Biochemist: A lone tyrosine stands out in this mostly helical site, among leucines, lysines and arginines. The target is glutamyl-tRNA amidotransferase from Silvanigrellaceae, possibly just one domain, and its partner is a minibinder.

Target: MTTIRETLTSDLKQALKNHDKELTGVLRMLISAIQYGQTAAKPIAELDAVLSYRKQLLDALEMFPKESEKYTQTENELKLVEKYVPRAPTEQELFEIIRNKISQTPPQEKINIGSIMKEIKQLYPTCDGKAVMTLIQKEVSLNK

Starting binder: DRLIRRMRRIMRGFKYMSKEEMEDALKILAKEAGFNKAQAEILEDLLDIVIEAKEEKDKGDDGDEKDEIIEEAVEIMLDILEIAVERRRRQ

The two are predicted to dock like this:
């Protein structure tokens, strides 16, 4: 899989050729957010910059009147940003990873919950860490 | 301040430059801004958009369309360069 930055620049080329002003504007803001985050005193990951911009749009939706043009524009921009946010795993996808890791642990060894969480975060960086940890602990308990 | 104004003047002149002139100018500007590898890759991708649009303009009837693409890509390159310069001035 390519990086978020690489995906953004590829899509920007096509948006410019298609004269898609709304998408071009969103891509410009996302690229700027990533660059701003990379040059900060405490650099942040590309995904975190995208998520921060997404949160700004969500906060703006709460402030604008629902019938306003700005609300509709912000809602459309949010839909475009979602393309660049990795999807969350399904419960079944999580179960498969957890059960595979449990099955790979020899009976005399303690199941390493931290390594299971690490693998899930690597595959699904936007997952809800607390919800996933709860699920891991439940599955480990059921398979003692 | 003076660096940012010079960058703007040079970059907005890209539409009048040859491919080699743009590549040379970008190398100088990126070095002055202190770009790391990732920042340079983004600028190179954007420069490729400008170069491709200029080549298509030379071949086709849609020059105004290609000028708009060039101008928008250049402005995004400027955004990136200016962010880097502003951050270095704070350090």
């Amino acid at each position: 899989m390519t990086t978020i930055r690489e995906t953004l620049t590829s899509d920007l080329k096509q948006a410019l050729k298609n004269h898609d002003k709304e998408l071009t504007g969103v891509l410009r803001m996302l690229i700027s957010a990533i660059q701003y985050g990379q040059t900060a005193a405490k650099p942040i990951a590309e995904l975190d910059a995208v998520l921060s911009y997404r949160k700004q749009l969500l906060d703006a939706l709460e402030m604008f009147p629902k019938e306003s043009e700005k609300y509709t524009q912000t809602e459309n921009e949010l839909k475009l940003v979602e393309k660049y946010v990795p999807r969350a795993p399904t419960e079944q996808e999580l179960f498969e990873i957890i059960r595979n890791k449990i099955s790979q642990t020899p009976p005399q060894e303690k199941i390493n919950i931290g390594s299971i969480m690490k693998e899930i975060k690597q595959l699904y960086p936007t997952c809800d860490g607390k919800a996933v940890m709860t699920l891991i602990q439940k599955e480990v308990s059921l398979n003692k | 301040d003076r660096l940012i104004r010079r960058m703007r003047r040079i970059m907005r002149g890209f539409k009048y430059m040859s491919k080699e002139e743009m590549e040379d100018a970008l190398k100088i500007l990126a070095k002055e801004a202190g770009f790391n590898k990732a920042q340079a890759e983004i600028l190179e991708d954007l420069l490729d958009i400008v170069i491709e649009a200029k080549e298509e303009k030379d071949k086709g009837d849609d020059g105004d369309e290609k000028d708009e693409i060039i101008e928008e890509a250049v402005e995004i390159m400027l955004d990136i360069l200016e962010i880097a310069v502003e951050r270095r001035r704070r350090q």

How do they meet?

Structural biologist: The binder's third helix lies along target Arg5, Thr9, Lys13 and Lys17, while its fourth runs from target His19 past Arg28 to that tyrosine, Tyr36. All the structures and outcomes here come from models, with no experimental test behind them.

Biochemist: The first trial changes the binder's third helix: Ala38 to Asn, Gln39 to Ala and Ile42 to Leu.

Structural biologist: The result is predicted to bind more tightly and becomes the parent, the design that subsequent trials build on. Asn38 gains hydrogen bonds to target Gln38 and, through backbone, Arg5. Ala39 largely releases target Gln35, while Leu42 keeps target Arg5 and trades Thr9 for the hydrophobic Ile31. No single replacement can take the credit.

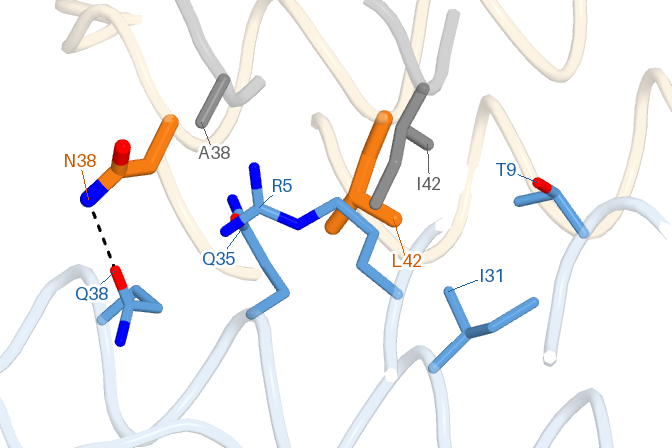
Binder Ile42 to Leu and Ala38 to Asn near target Arg5, Thr9, Ile31, Gln35 and Gln38, with old side chains gray, new ones orange and target residues blue. Here and below, any dashes link polar atoms that lie close in one sampled model; some don't hold up in repeat predictions, and the text doesn't count them.

Biochemist: What about binder Asn38 to Asp?

Structural biologist: It scores below the parent. Asp loses the hydrogen bonds to target Arg5 and Gln38. Unlike the amide, its carboxylate cannot donate a hydrogen bond, which may matter here.

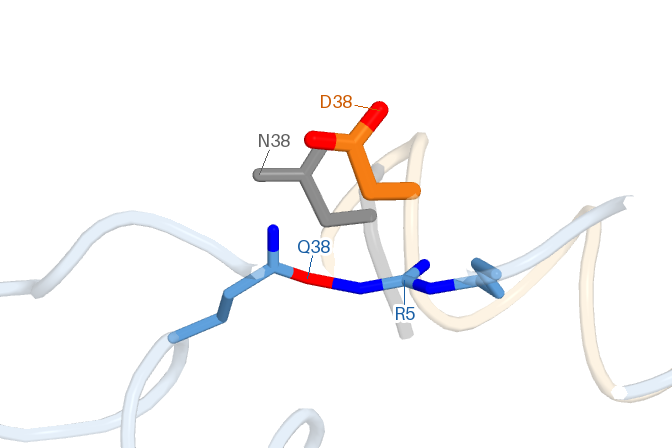
Binder Asn38 to Asp beside target Arg5 and Gln38.

Biochemist: And Asn38 to Asp together with Glu41 to Asp?

Structural biologist: That pair is a predicted loss. Binder Asp38 keeps the backbone hydrogen bond to target Arg5 but lets go of target Gln38, and the shorter Asp41 forms no salt bridge with Arg5.

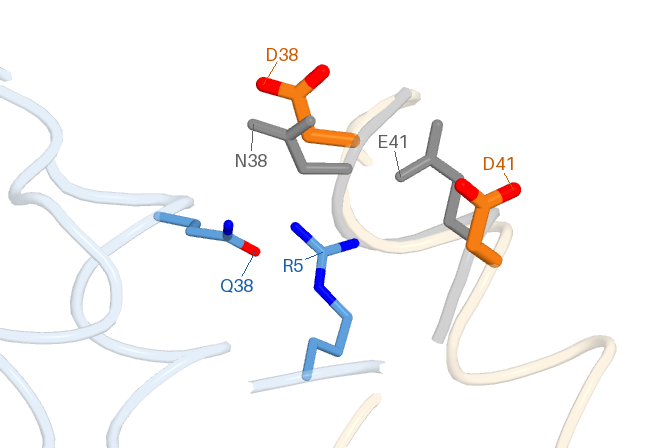
Binder Asn38 to Asp and Glu41 to Asp near target Arg5 and Gln38.

Biochemist: Suppose binder Glu41 goes to Ile.

Structural biologist: The prediction is essentially unchanged, and the parent stays. Ile gives up the salt bridge and only grazes target Arg5, so that ion pair appears dispensable.

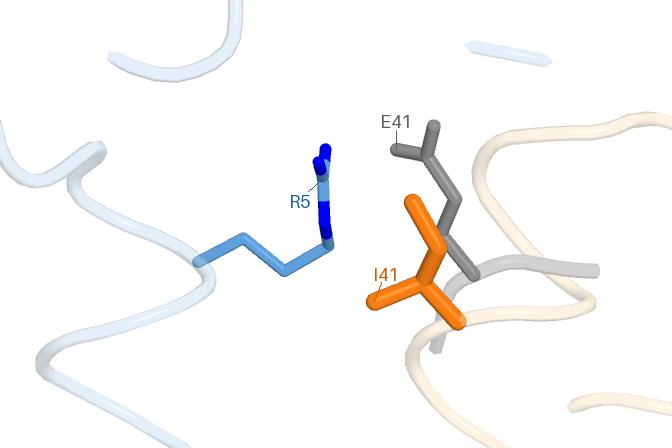
Binder Glu41 to Ile beside target Arg5.

Biochemist: Next come Glu41 to Lys, Glu68 to Gln and Asp79 to Glu.

Structural biologist: Together they underperform in silico. Binder Lys41 and Gln68 lose the salt bridges to target Arg5 and Lys21. Glu79 keeps its bridge to target Arg28 and adds a hydrogen bond to Ser32. Removing acids opposite a basic surface may be the cost, but the effects aren't separated.

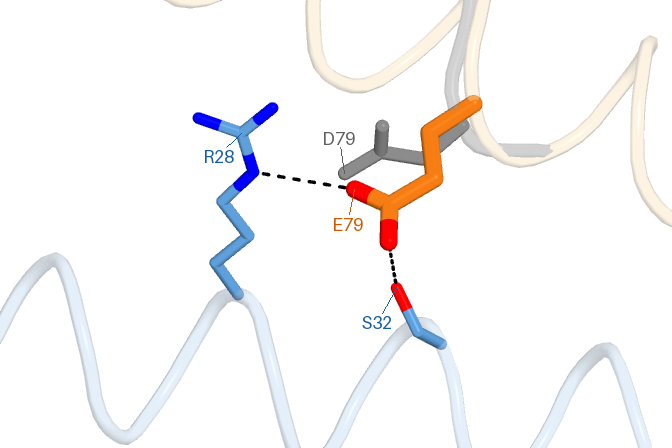
Binder Asp79 to Glu with target Arg28 and Ser32.

Biochemist: How does Ile76 to Leu fare, in the binder's fourth helix?

Structural biologist: It is predicted to bind far more weakly. Ile packs against target Leu12, Arg28 and Ile31, whereas Leu retains only Arg28, and binder Ile80 and Ile83 lose contacts too. The two side chains are isomers, so the position of the branch probably determines the fit.

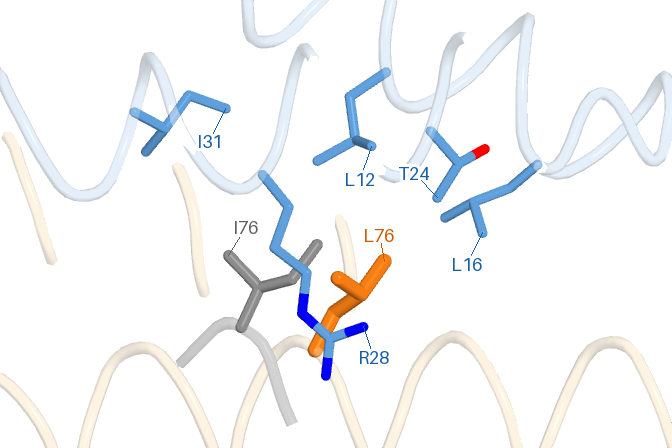
Binder Ile76 to Leu among target Leu12, Leu16, Thr24, Arg28 and Ile31.

Biochemist: And one turn along, Ile80 to Asn?

Structural biologist: This scores above the parent and takes its place. Binder Asn80 preserves the packing and backbone hydrogen bond with target Gln35 but loses Ile31. A small amide may suit the neighboring glutamine, though the contacts alone don't explain the gain.

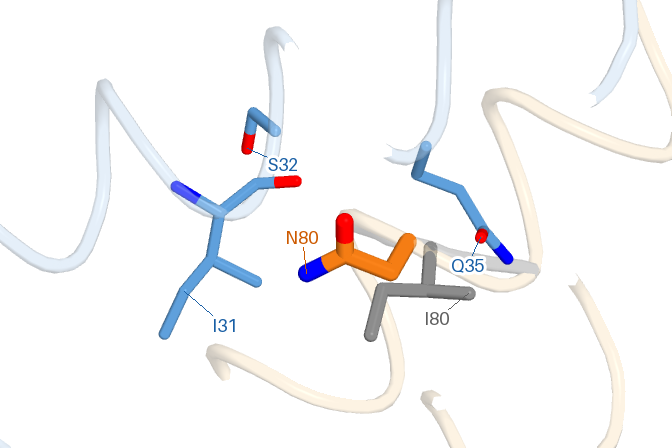
Binder Ile80 to Asn near target Ile31, Ser32 and Gln35.

Biochemist: What happens with Ala39 to Gly and Gln91 to Arg?

Structural biologist: The pair scores below the parent. Binder Gly39 loses the backbone hydrogen bond that Ala makes with target Gln35 in this parent, while Arg91, at the binder's tip, gains one to the backbone of target Thr39. Glycine's flexibility could be loosening the third helix.

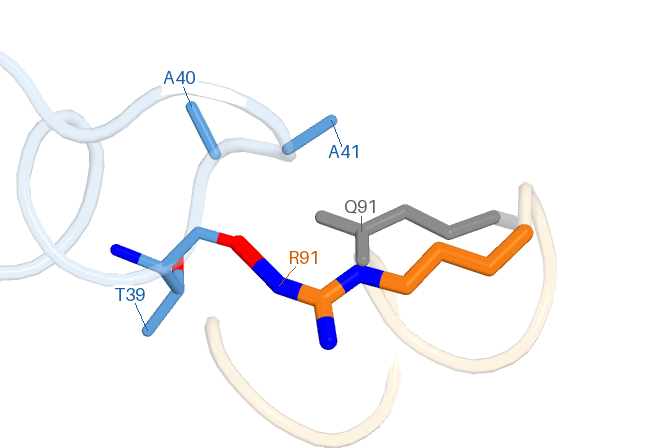
Binder Gln91 to Arg near target Thr39, Ala40 and Ala41.

Biochemist: Now take Leu46 to Tyr with Asp79 to Glu.

Structural biologist: That gives a large predicted loss, with no reliable placement of the binder. In the parent, Leu46 sits just off target Thr9, Leu12 and Ile31, and Asp79 pairs with target Arg28. Glu79 kept that bridge earlier, so I suspect crowding by the tyrosine, without proof.

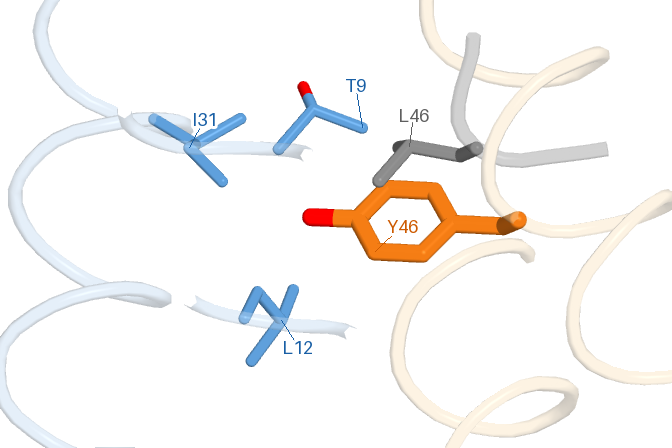
Binder Leu46 to Tyr near target Thr9, Leu12 and Ile31.

Biochemist: What does binder Asn80 to Tyr do?

Structural biologist: It underperforms badly in silico. The ring reaches target Ile31 and still rests on Gln35, but the backbone hydrogen bond goes. Binder Ile49 also loses target Leu12, and Glu56 its bridge to Lys17, suggesting that bulk here disturbs the neighboring helix.

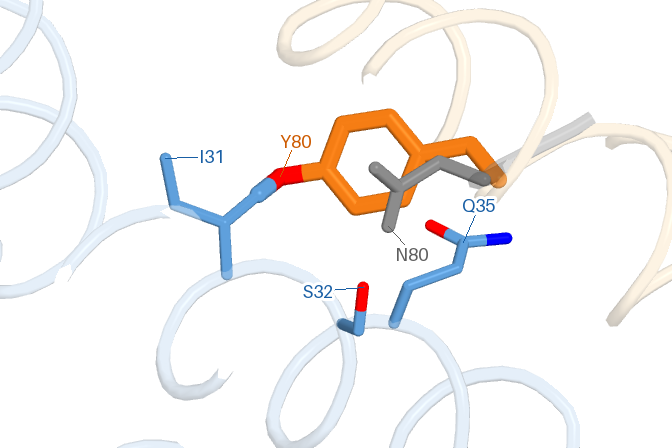
Binder Asn80 to Tyr near target Ile31, Ser32 and Gln35.

Biochemist: Consider Glu52 to Lys plus Arg87 to Lys.

Structural biologist: The combination scores far below the parent. Binder Glu52 bridges target Lys13 and Lys17, whereas Lys52 holds no stable contact, plausibly through charge repulsion. Lys87 keeps target Thr39 but loses Tyr36 and Ala40. The binder shifts, and Asp45 picks up target Lys13.

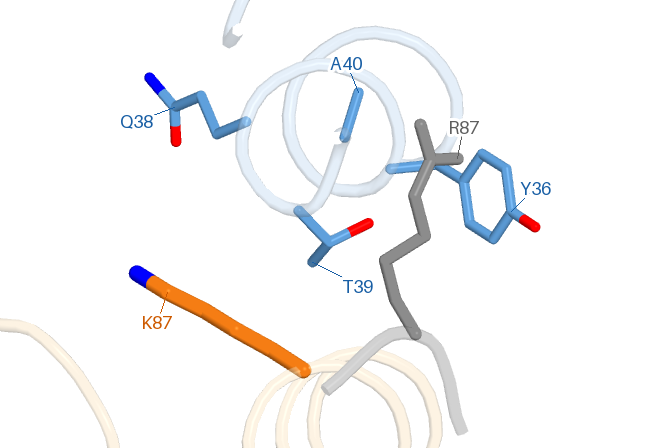
Binder Arg87 to Lys near target Tyr36, Gln38, Thr39 and Ala40.

Biochemist: And Ile49 to Leu, in the binder's third helix?

Structural biologist: Predicted binding is much weaker. Ile touches both target Leu12 and Lys13, but Leu only Lys13, and the salt bridges from binder Asp45 to Arg5 and Glu56 to Lys17 disappear. As at position 76, isoleucine's shape seems to be what reaches Leu12.

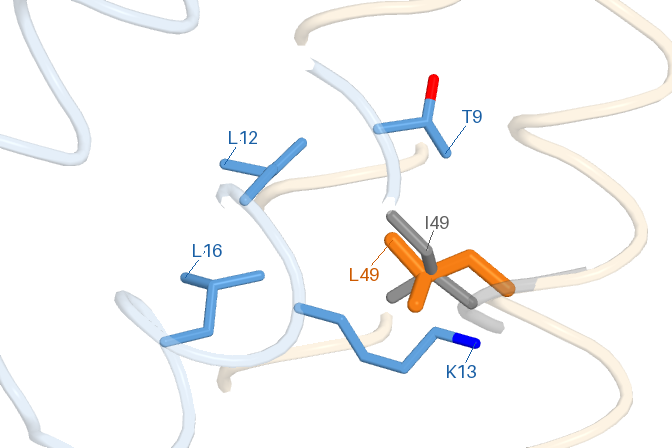
Binder Ile49 to Leu among target Thr9, Leu12, Lys13 and Leu16.

Biochemist: How about Leu42 to Pro with Leu43 to Met?

Structural biologist: The predicted loss is large, and the binder finds no dependable position. The parent's Leu42 lies against target Arg5, Ile31 and Gln35, while Leu43 only brushes Gln35. Proline lacks a backbone NH and disrupts helices, making it the likelier cause.

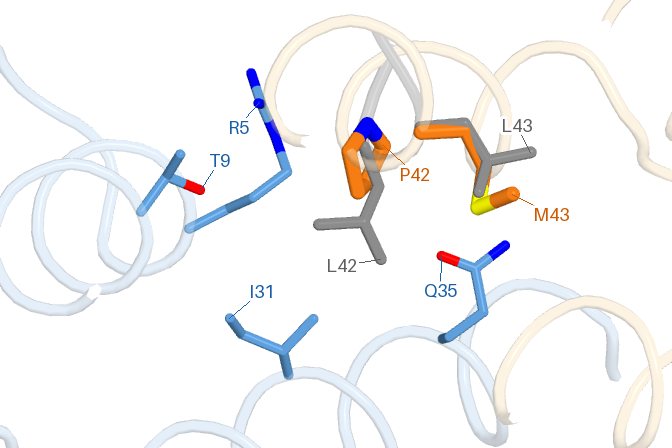
Binder Leu42 to Pro and Leu43 to Met near target Arg5, Thr9, Ile31 and Gln35.

Biochemist: Another trial combines Asn38 to Asp, Ala39 to Gln and Asn80 to Val.

Structural biologist: It scores level with the parent, which is kept. Binder Asp38 still touches target Gln38, and Gln39 and Val80 touch target Gln35, but the hydrogen bonds at these positions vanish. Those bonds may be inessential, or opposing effects may cancel.

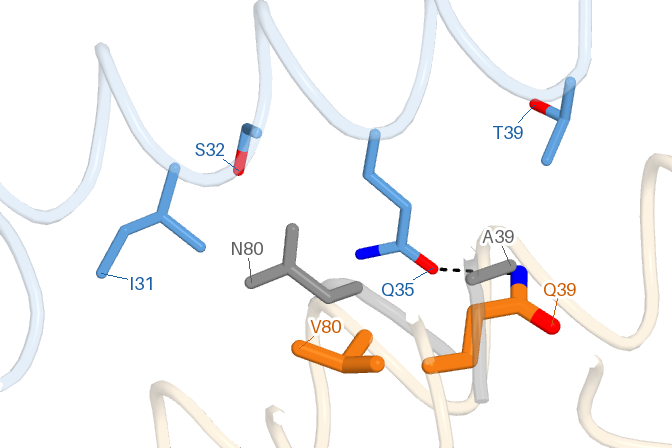
Binder Asn80 to Val and Ala39 to Gln near target Ile31, Ser32, Gln35 and Thr39.

Biochemist: What of Glu52 to Trp with Arg87 to Ala?

Structural biologist: This outperforms the parent in silico and is carried forward. Binder Trp52 exchanges the salt bridges to target Lys13 and Lys17 for packing on Lys17, whose long side chain can suit an aromatic face. Ala87 retains only target Thr39. Meanwhile binder Asp45 bridges to Lys13 and Leu46 meets target Leu12, as Glu41 and Leu42 release target Arg5.

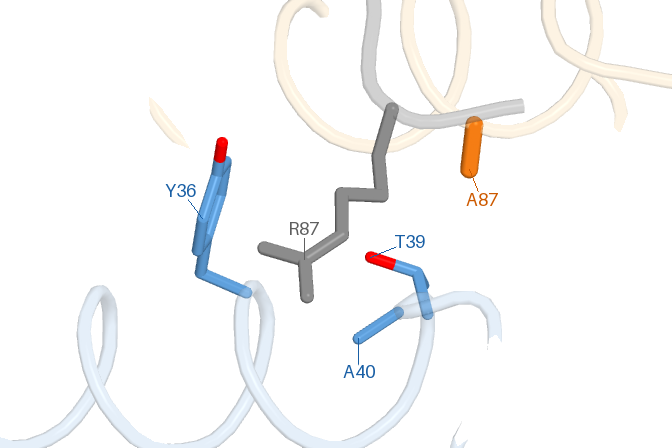
Binder Arg87 to Ala near target Tyr36, Thr39 and Ala40.

Biochemist: Then Glu65 to Arg, Ala73 to Glu and Glu75 to Ile?

Structural biologist: These score far below the parent, leaving no trustworthy model of the complex. Beforehand, binder Glu65 rests on target His19, Ala73 is near Leu16, and Glu75 near Arg28. A carboxylate beside that leucine could be costly, as could losing acids along a basic face.

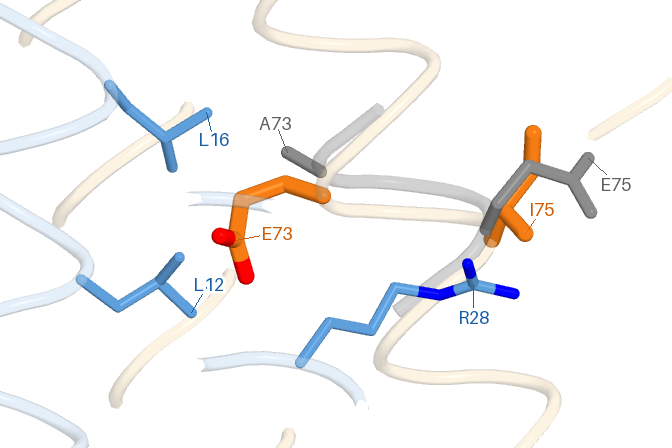
Binder Ala73 to Glu and Glu75 to Ile near target Leu12, Leu16 and Arg28.

Biochemist: What about Glu72 to Thr and Glu75 to Gly?

Structural biologist: The design is predicted to bind more weakly. Both glutamates only skim the target, while binder Thr72 packs on target Leu16 and Gly75 makes a backbone hydrogen bond with Arg28. However, binder Leu46 loses target Leu12 and Glu68 its packing on His19. Reduced helix stability or lost negative charge could contribute.

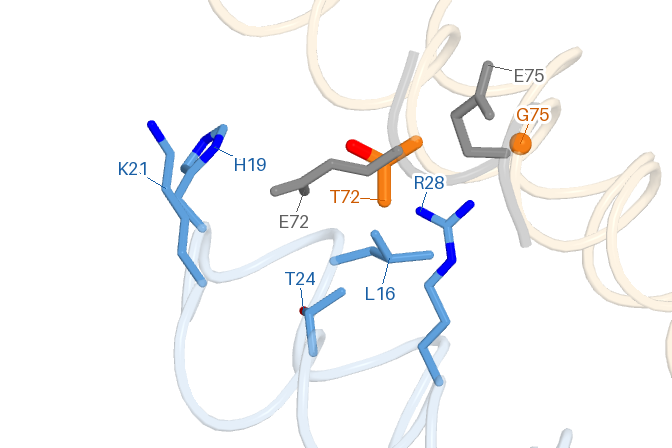
Binder Glu72 to Thr and Glu75 to Gly near target Leu16, His19, Lys21, Thr24 and Arg28.

Biochemist: And returning binder Trp52 to Glu?

Structural biologist: That is a predicted loss. The salt bridges to target Lys13 and Lys17 return, but binder Asp45 loses Lys13 and Leu46 loses Leu12. Because Ala87 stays, this isolates a benefit of tryptophan, perhaps from how it seats the third helix.

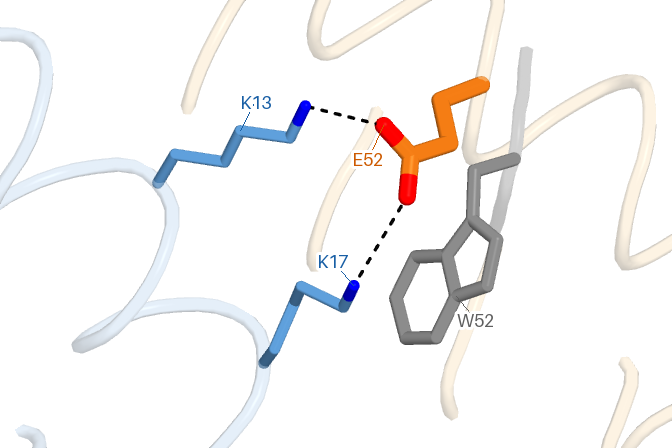
Binder Trp52 to Glu beside target Lys13 and Lys17.

Biochemist: How do Leu29 to Phe and Lys59 to Ala compare?

Structural biologist: They score about the same as the parent, which stands. These positions, in the binder's second and third helices, make no lasting target contact before or after.

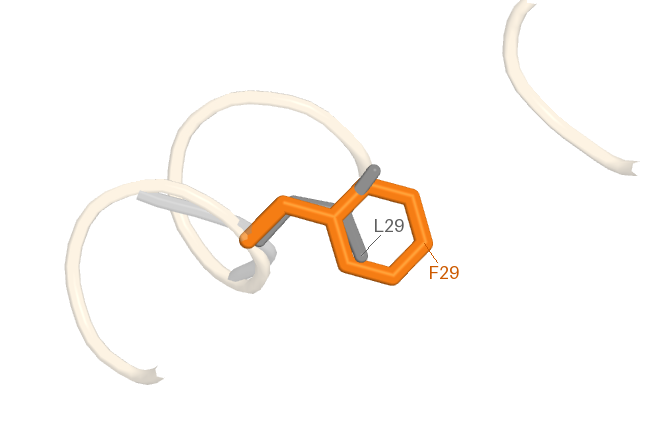
Binder Leu29 to Phe, with no target residue close enough to be drawn.

Biochemist: Which design is best overall?

Structural biologist: The one carrying Asn38, Ala39, Leu42, Trp52, Asn80 and Ala87. It scores far above the start, with a confidently predicted interface.

Final binder: DRLIRRMRRIMRGFKYMSKEEMEDALKILAKEAGFNKNAAELLEDLLDIVIWAKEEKDKGDDGDEKDEIIEEAVEIMLDNLEIAVEARRRQ

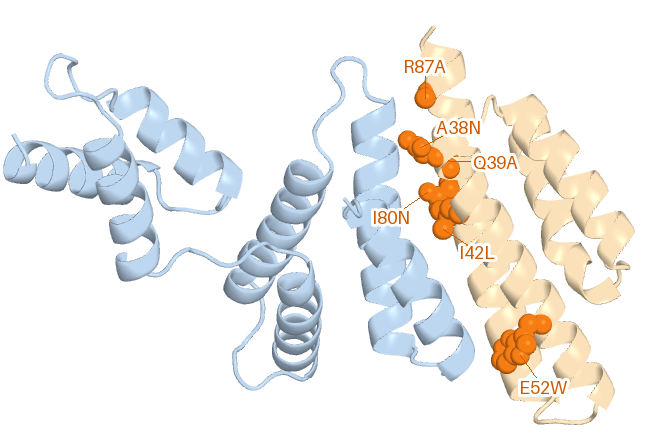
The final complex, with the target pale blue, the binder pale orange and side chains that differ from the start as orange spheres.

Biochemist: So what does this target want from a binder?

Structural biologist: The predictions favor a closely fitted hydrophobic center over target Leu12, Leu16 and Ile31. That means isoleucine at binder positions 49 and 76, supported by Leu42, Leu46 and Ile69, with Ile83 against target Tyr36. They prefer tryptophan at 52, against target Lys17, and a compact residue, notably asparagine, at 80 beside target Gln35. Around that center, binder Asp45, Glu68 and Asp79 pair with target Lys13, Lys21 and Arg28. Binder Glu41 looks replaceable and ends up near the like charge of target Glu6. Asn38 is preferred to Asp in an early parent, though it makes no clear contact in the final model.

The clearest things to avoid are leucine at binder positions 49 or 76 and tyrosine at 80. Combined replacements also argue, less directly, against bulk at 46, proline or glycine in the contacting helices, and positive charge facing the target's lysines.